# Side-chain replacements in a minibinder against peptidase M15

The binder covered a surface of bacterial peptidase M15 built from loops, strands and short helical stretches, rich in arginine, lysine and aromatic side chains. All structures and effects on binding described here were computed predictions, not measurements.

Target sequence: MIKSRHFKESEFKKCVPACSLQDMKQSTINRFDTARDIAGIPFVINSAYRSAQWDKSKGRSGTGAHTLGRAMDIRCNANANRFKVVDALLKAGFKRIGIAKTYIHADDSEVHSQGIIWLY

Starting binder, 63 residues: MSVDDLTDDEVRELYEAIFGGGDPSEQVPVSVATKRKILREEFPDPNDPRYQELLAEVLAGLR

The binder had three helices. Helix 1 set Phe19 against target Val16, Trp54 and Lys58. In the following loop, Gly20, Gly21 and Gly22 hydrogen-bonded to the target through their backbone, while helix 3 lay against target Arg75. Each set of replacements was made on the working design, meaning the best binder predicted up to that point.

## Tyr15→Trp/Gly20→Tyr

The predicted interface after Tyr15→Trp/Gly20→Tyr was far less stable. Binder Tyr15 had only grazed target Lys58, and the Gly20 backbone had hydrogen-bonded to target Arg50. The variant could not be placed reliably on the target. A ring may not have fitted where glycine had been, but either replacement could have been responsible.

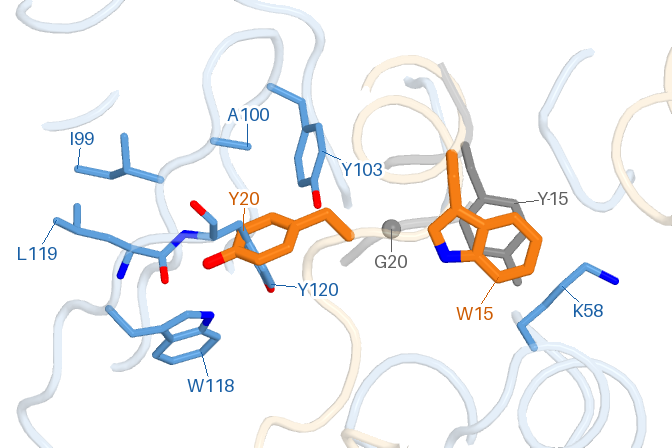
Gly20→Tyr and Tyr15→Trp laid onto the earlier pose near target Lys58, Tyr103, Trp118 and Tyr120, with old side chains gray, new ones orange and target residues blue. Here and below, any dashes link polar atoms that lie close in one sampled model; a bond that most other predictions lack is treated as absent in the text.

## Phe19→His/Asp23→Ser

This variant was predicted to perform far worse than the working design. Binder Phe19 had rested on target Val16, Trp54 and Lys58, and binder Asp23 had formed a salt bridge with target Arg96. No dependable pose emerged, perhaps because a hydrophobic anchor and a charge pair were given up together.

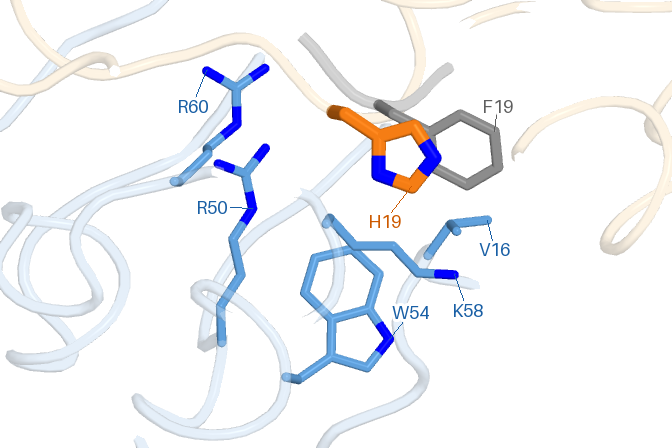
Phe19→His beside target Val16, Trp54, Lys58 and Arg60.

## Val30→Leu

Val30→Leu gave a far better predicted binder and became the working design. This loop position made only glancing contact with target Lys58, both before and after, so its contacts did not explain the gain. The longer side chain may have helped settle the binder's own loop.

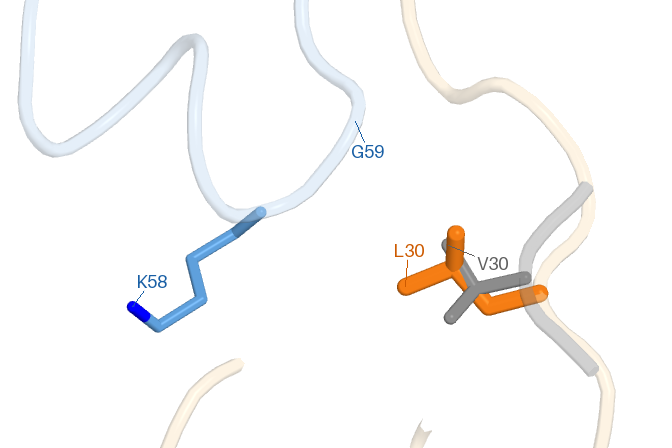
Val30→Leu near target Lys58 and Gly59.

## Gly21→Asp

After Gly21→Asp, the modelled interface was much less stable. The glycine's backbone hydrogen bond to target Tyr103 gave way to one with target Arg60, and the new carboxylate lay close to target Asp55. Binder Phe19 also lost target Val16. Charge repulsion may have added to the cost of fitting a side chain into this loop.

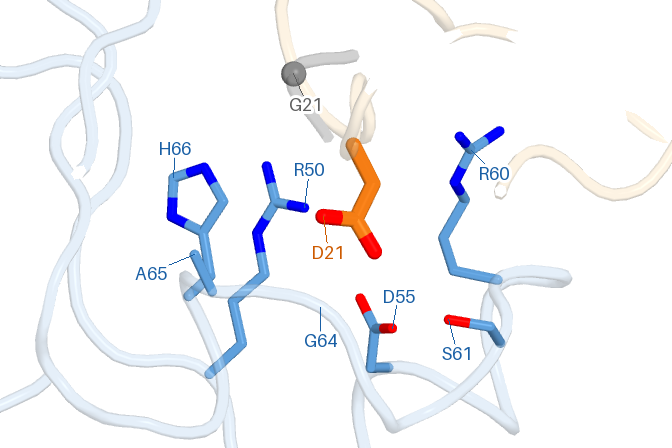
Gly21→Asp among target Arg50, Asp55, Arg60 and His66.

## Asp23→Pro

The Asp23→Pro variant performed far worse than the working design in the prediction. Proline lay against target Trp118 but could not keep the aspartate's salt bridge to target Arg96. Binder Gly21 lost its hydrogen bond to target Tyr103, suggesting that the rigid ring disturbed the neighbouring backbone in this design.

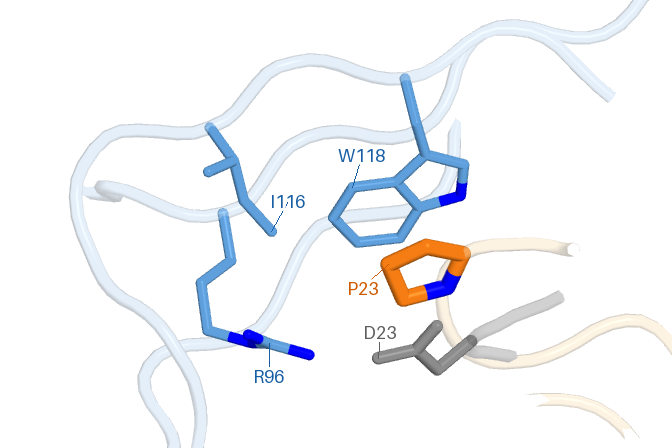
Asp23→Pro with target Arg96, Ile116 and Trp118.

## Glu16→Arg/Ala17→Glu

Glu16→Arg/Ala17→Glu made a much worse predicted binder. Binder Glu16 had leaned on and hydrogen-bonded to target Tyr103; arginine bonded to it through the backbone and reached target Tyr120. Binder Glu17 added hydrogen bonds to target Asn46 and Thr102, which alanine had scarcely reached. These gains apparently did not offset losses elsewhere, including the salt bridge from binder Glu13 to target Lys101.

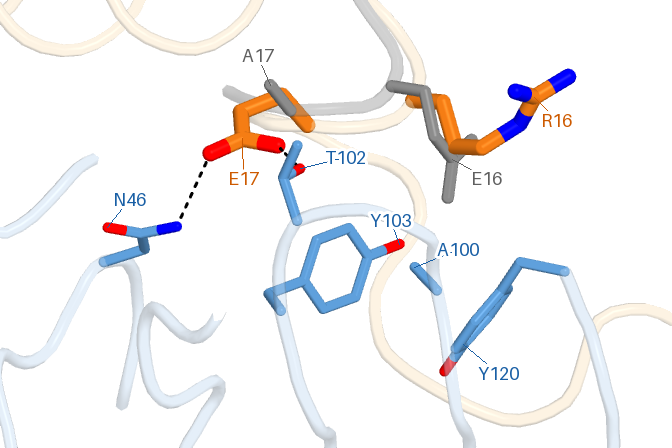
Glu16→Arg and Ala17→Glu near target Asn46, Thr102, Tyr103 and Tyr120.

## Tyr15→Asn/Leu54→Trp

The computed interface was less stable with Tyr15→Asn/Leu54→Trp. Asparagine made no lasting contact where tyrosine had brushed target Lys58. Tryptophan kept the leucine's contact with target Arg75 and extended to target Val16, from which binder Phe43 and Arg50 withdrew. The large ring may have displaced its neighbours, though its effect was not isolated.

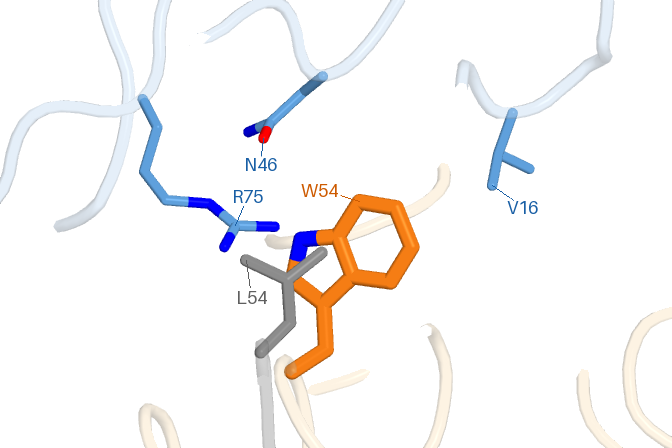
Leu54→Trp beside target Val16, Asn46 and Arg75.

## Glu26→Asp/Glu57→Arg

Against the target, this variant was expected to perform worse than the working design. Binder Asp26 still hydrogen-bonded to target Ser61 but sat near target Asp55. Binder Arg57 hydrogen-bonded to target Asn46 instead of Asn77 and brought a positive charge beside target Arg75. Both replacements put like charges together, a plausible cause of the decline.

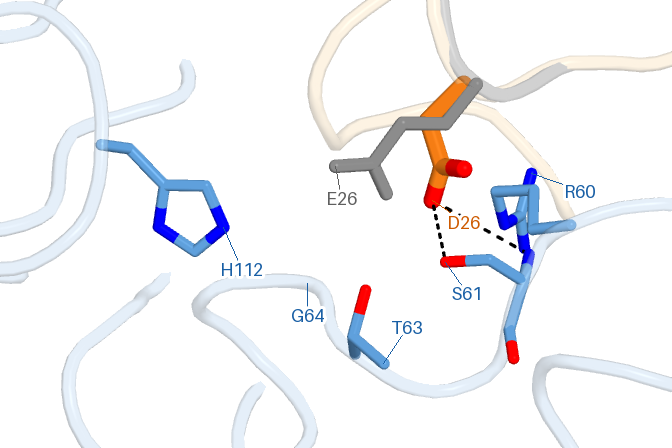
Glu26→Asp near target Arg60, Ser61 and His112.

## Gly21→Val/Glu42→Tyr

Gly21→Val/Glu42→Tyr yielded a far worse predicted binder, with no trustworthy placement on the target. Binder Gly21 had bonded to target Tyr103, and binder Glu42 had formed a salt bridge with target Lys58. Branched valine restricts the backbone and tyrosine lacks the charge, so either could have contributed.

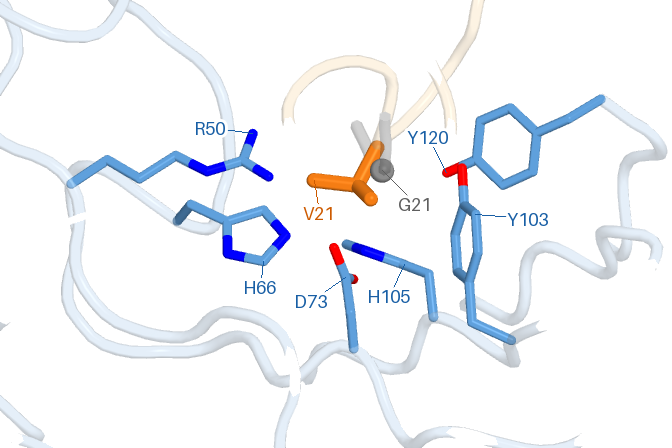
Gly21→Val among target Arg50, His66, Asp73, Tyr103 and His105.

## Phe19→Tyr/Gly22→Leu

The interface after Phe19→Tyr/Gly22→Leu was predicted to be less stable. The more polar ring stayed on target Trp54 and Lys58 but left target Val16. Leucine retained the glycine's backbone bond to target Tyr120 and added contact with target Arg60. Binder Pro24, Glu26 and Gln27 each lost contacts, suggesting that the loop had shifted.

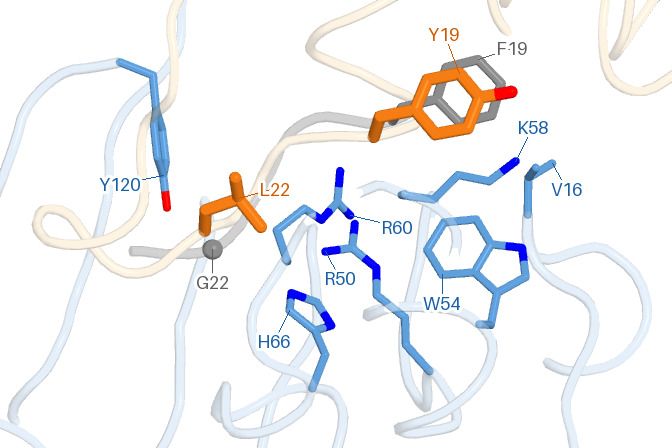
Phe19→Tyr and Gly22→Leu with target Val16, Trp54, Lys58, Arg60 and Tyr120.

## Glu13→Trp/Glu42→His

In the model, this variant fared worse than the working design. The glutamates had formed salt bridges with target Lys101 and Lys58, respectively. Tryptophan merely rested on target Lys101, and histidine on target Val16. Ring packing seemed a poor exchange for charge pairing on this basic surface.

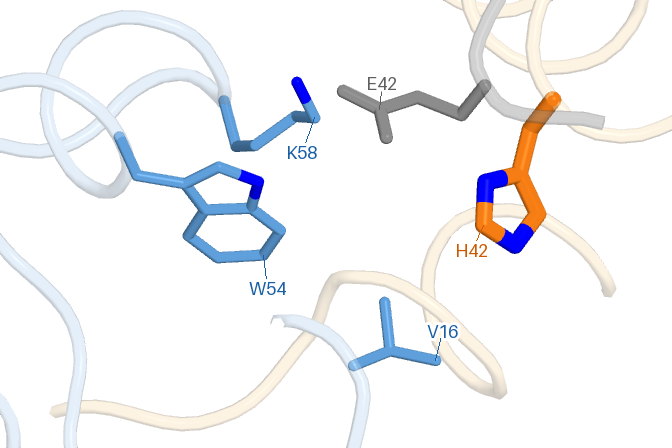
Glu42→His beside target Val16, Trp54 and Lys58.

## Gly21→Asp/Glu57→Phe

Gly21→Asp/Glu57→Phe produced a far weaker binder by prediction. Binder Asp21 traded the backbone bond to target Tyr103 for a salt bridge with target Arg50, but again lay near target Asp55. Binder Phe57 spread across target Arg75, Cys76, Asn77 and Thr102, more broadly than glutamate had. Given its earlier effect alone, the aspartate was the likelier cause.

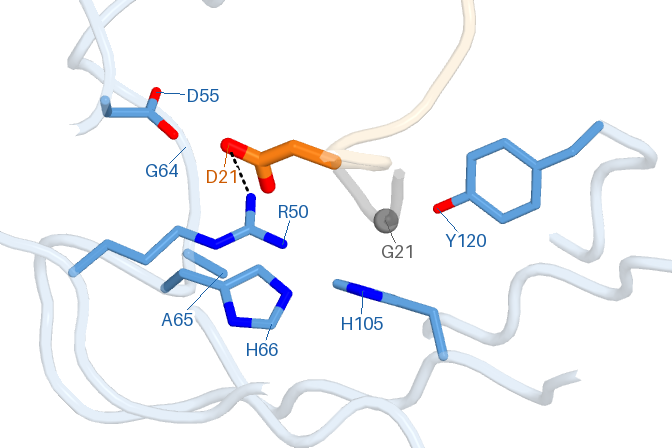
Gly21→Asp with target Arg50, Asp55, His66 and His105.

## Glu16→Val/Leu54→His

The predicted interface after Glu16→Val/Leu54→His was more stable, and both replacements joined Leu30 in the working design. Valine gave up the glutamate's packing on target Tyr103 and bonded to it through the backbone. Histidine lay against target Asn46, whereas leucine had touched target Arg75.

The binder's backbone bonds also rearranged: binder Gly21 gained target Arg60 and binder Gly22 gained target His105, while binder Phe19 and Gly20 lost theirs. The loop may have seated better, but neither replacement could be credited alone.

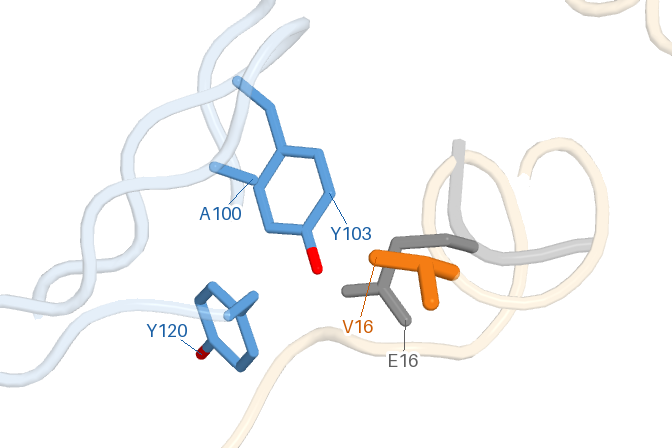
Glu16→Val near target Ala100, Tyr103 and Tyr120.

## Asp23→Pro alongside binder Val16 and His54

Here the Asp23→Pro variant was predicted to perform on par with the working design, and it was not carried forward. Proline kept contact with target Trp118 but lost the salt bridge to target Arg96 and a backbone bond to target Arg60. Binder Gly21 also lost backbone bonds, while binder Tyr15 and Phe19 gained hydrogen bonds to target Arg60, possibly in compensation. The cost of this replacement evidently depended on the surrounding sequence.

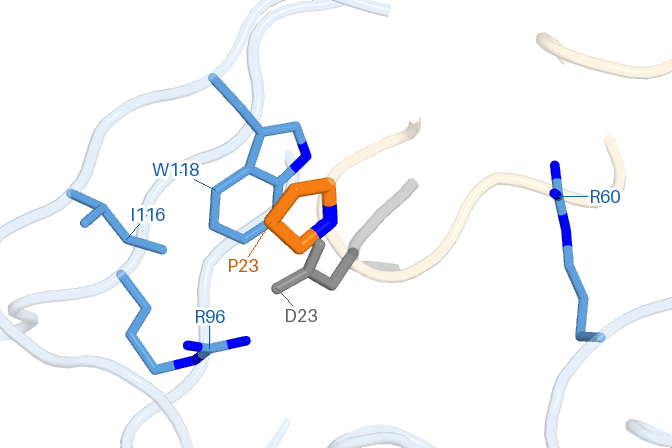
Asp23→Pro beside target Arg60, Arg96, Ile116 and Trp118.

## Gly21→Asp alongside binder Val16 and His54

Gly21→Asp again gave a far worse predicted binder. The glycine backbone had bonded to target Arg50, Arg60 and Tyr103, of which aspartate kept only Arg60. Binder Gly22 lost its bonds to target His105, Trp118 and Tyr120. No close approach to target Asp55 appeared this time, so poor loop fit seemed a more general explanation than repulsion.

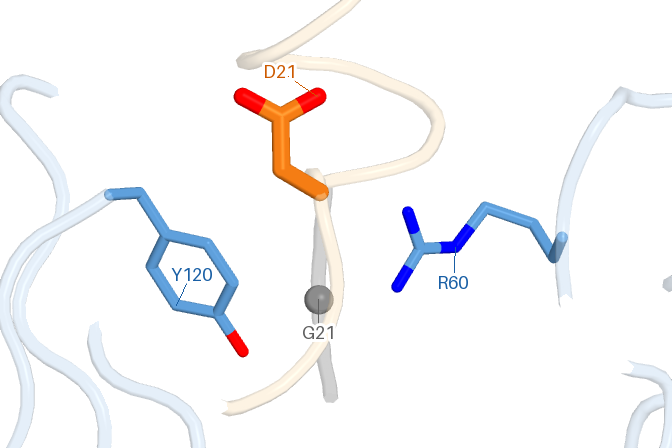
Gly21→Asp near target Arg60 and Tyr120, with the old binder laid onto the new pose.

## Phe19→Tyr/Ile38→Glu

With Phe19→Tyr/Ile38→Glu, the modelled interface was far less stable. Tyrosine kept the ring's contacts with target Trp54 and Lys58 and added target Val16 and Arg60. Glutamate replaced the isoleucine's packing on target Lys58 with a salt bridge. Binder Gly21 and Asp23, however, lost backbone bonds to target Arg60. The local gains may have been worth less than the nonpolar packing and loop contacts they replaced.

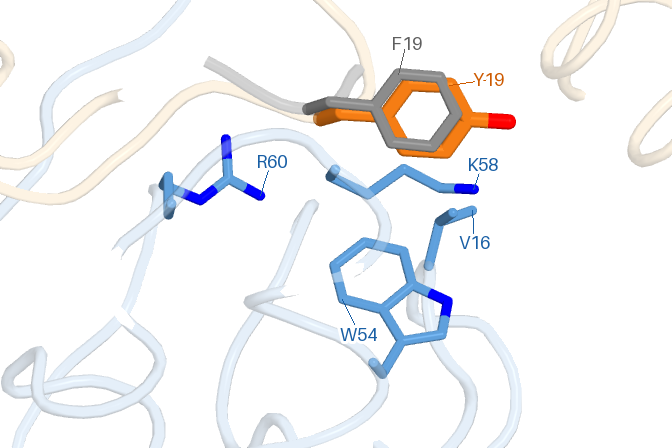
Phe19→Tyr among target Val16, Trp54, Lys58 and Arg60.

## Val16→Leu/His54→Phe

This variant was predicted to outperform the working design and took its place. Leucine preserved the valine's backbone bond to target Tyr103 and reached the ring of target Tyr120. Phenylalanine stayed on target Asn46, as histidine had, and also covered target Val16. Added hydrophobic packing plausibly explained the gain, although the two contributions were not separated.

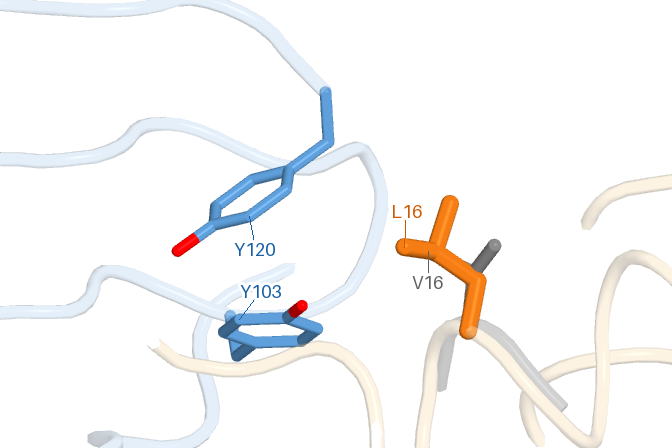
Val16→Leu beside target Tyr103 and Tyr120.

## Ile18→Leu/Gln27→Leu

Ile18→Leu/Gln27→Leu made a much poorer predicted binder. Binder position 18 touched target Val16 with either side chain. Binder Gln27 had hydrogen-bonded to target Arg60 and the backbone of target Gly59, whereas leucine could only rest against the arginine. Losing the amide may have mattered, but the salt bridge from binder Glu13 to target Lys101 disappeared too.

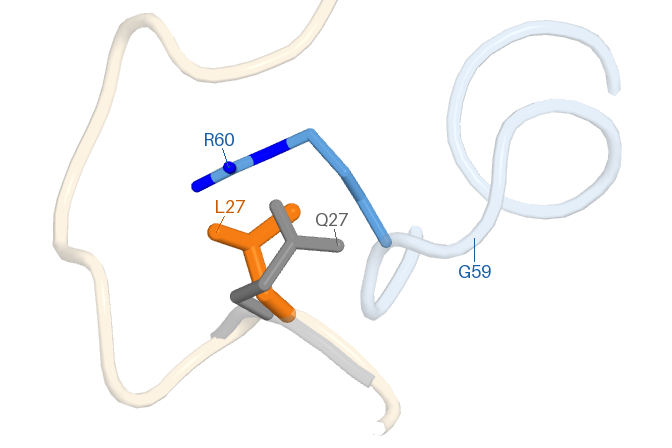
Gln27→Leu near target Gly59 and Arg60.

## Gly21→Asp/Glu57→Phe alongside binder Leu16 and Phe54

The computed interface after this pair was again far less stable. Aspartate exchanged the glycine's backbone bonds for salt bridges with target Arg50 and Arg60, close to target Asp55. Phenylalanine packed broadly but gave up the glutamate's salt bridge to target Arg75 and hydrogen bond to target Asn77. Even pairing with these arginines apparently could not make up for the losses.

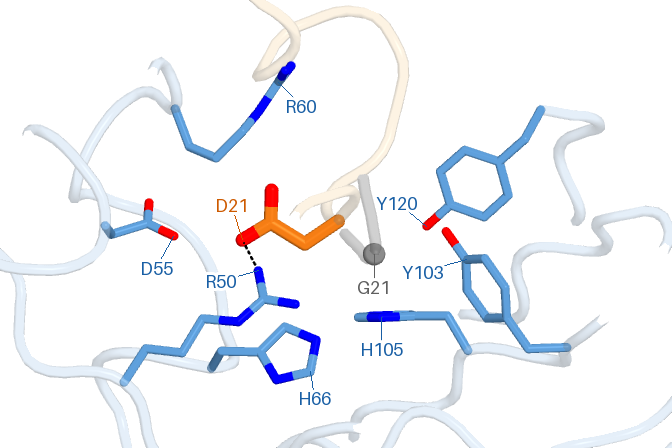
Gly21→Asp among target Arg50, Asp55, Arg60, His66 and Tyr103.

## Glu16→Leu/Val30→Leu/Leu54→Phe

The best design overall carried these three net replacements. It was predicted to bind far better than the starting binder, with a confidently modelled interface.

Final sequence: MSVDDLTDDEVRELYLAIFGGGDPSEQVPLSVATKRKILREEFPDPNDPRYQEFLAEVLAGLR

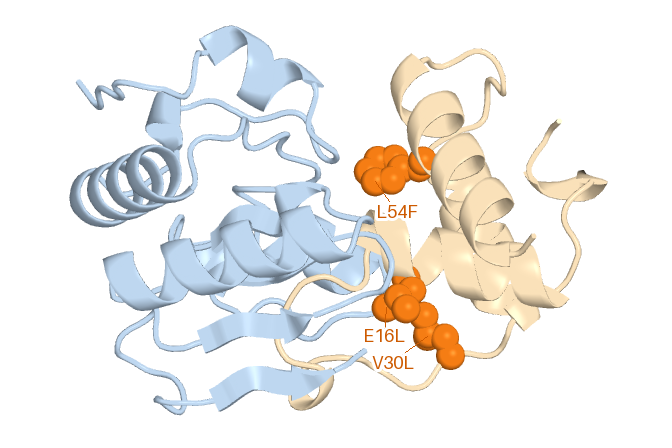
The whole final complex, with the target pale blue, the binder pale orange and the side chains that differ from the start as orange spheres.

## What the target wanted from a binder

The predictions favored a glycine-rich loop at binder positions 20 to 22, offering its backbone to target Arg50, Arg60, Tyr103, His105, Trp118 and Tyr120. Around it they favored nonpolar binder side chains: Leu16 on target Tyr120, Phe19 on target Trp54 and Lys58, Ile38 on target Lys58, and Phe54 on target Val16 and Asn46. Binder Leu30 gave the only gain traceable to a single replacement, despite hardly meeting the target.

The favored design also kept binder Glu13, Glu42 and Glu57 opposite target Lys101, Lys58 and Arg75, and a hydrogen-bonding glutamine at binder position 27. Binder Asp23 was the safer choice over proline, which was tolerated in only one background.

The clearest thing to avoid was replacing binder Gly21, especially with aspartate. On the weaker evidence of paired replacements, the predictions also disfavored bulk at the neighbouring glycines, more polar rings at binder position 19, swapping salt-bridging glutamates for aromatics, and placing like charges beside target Asp55 or Arg75.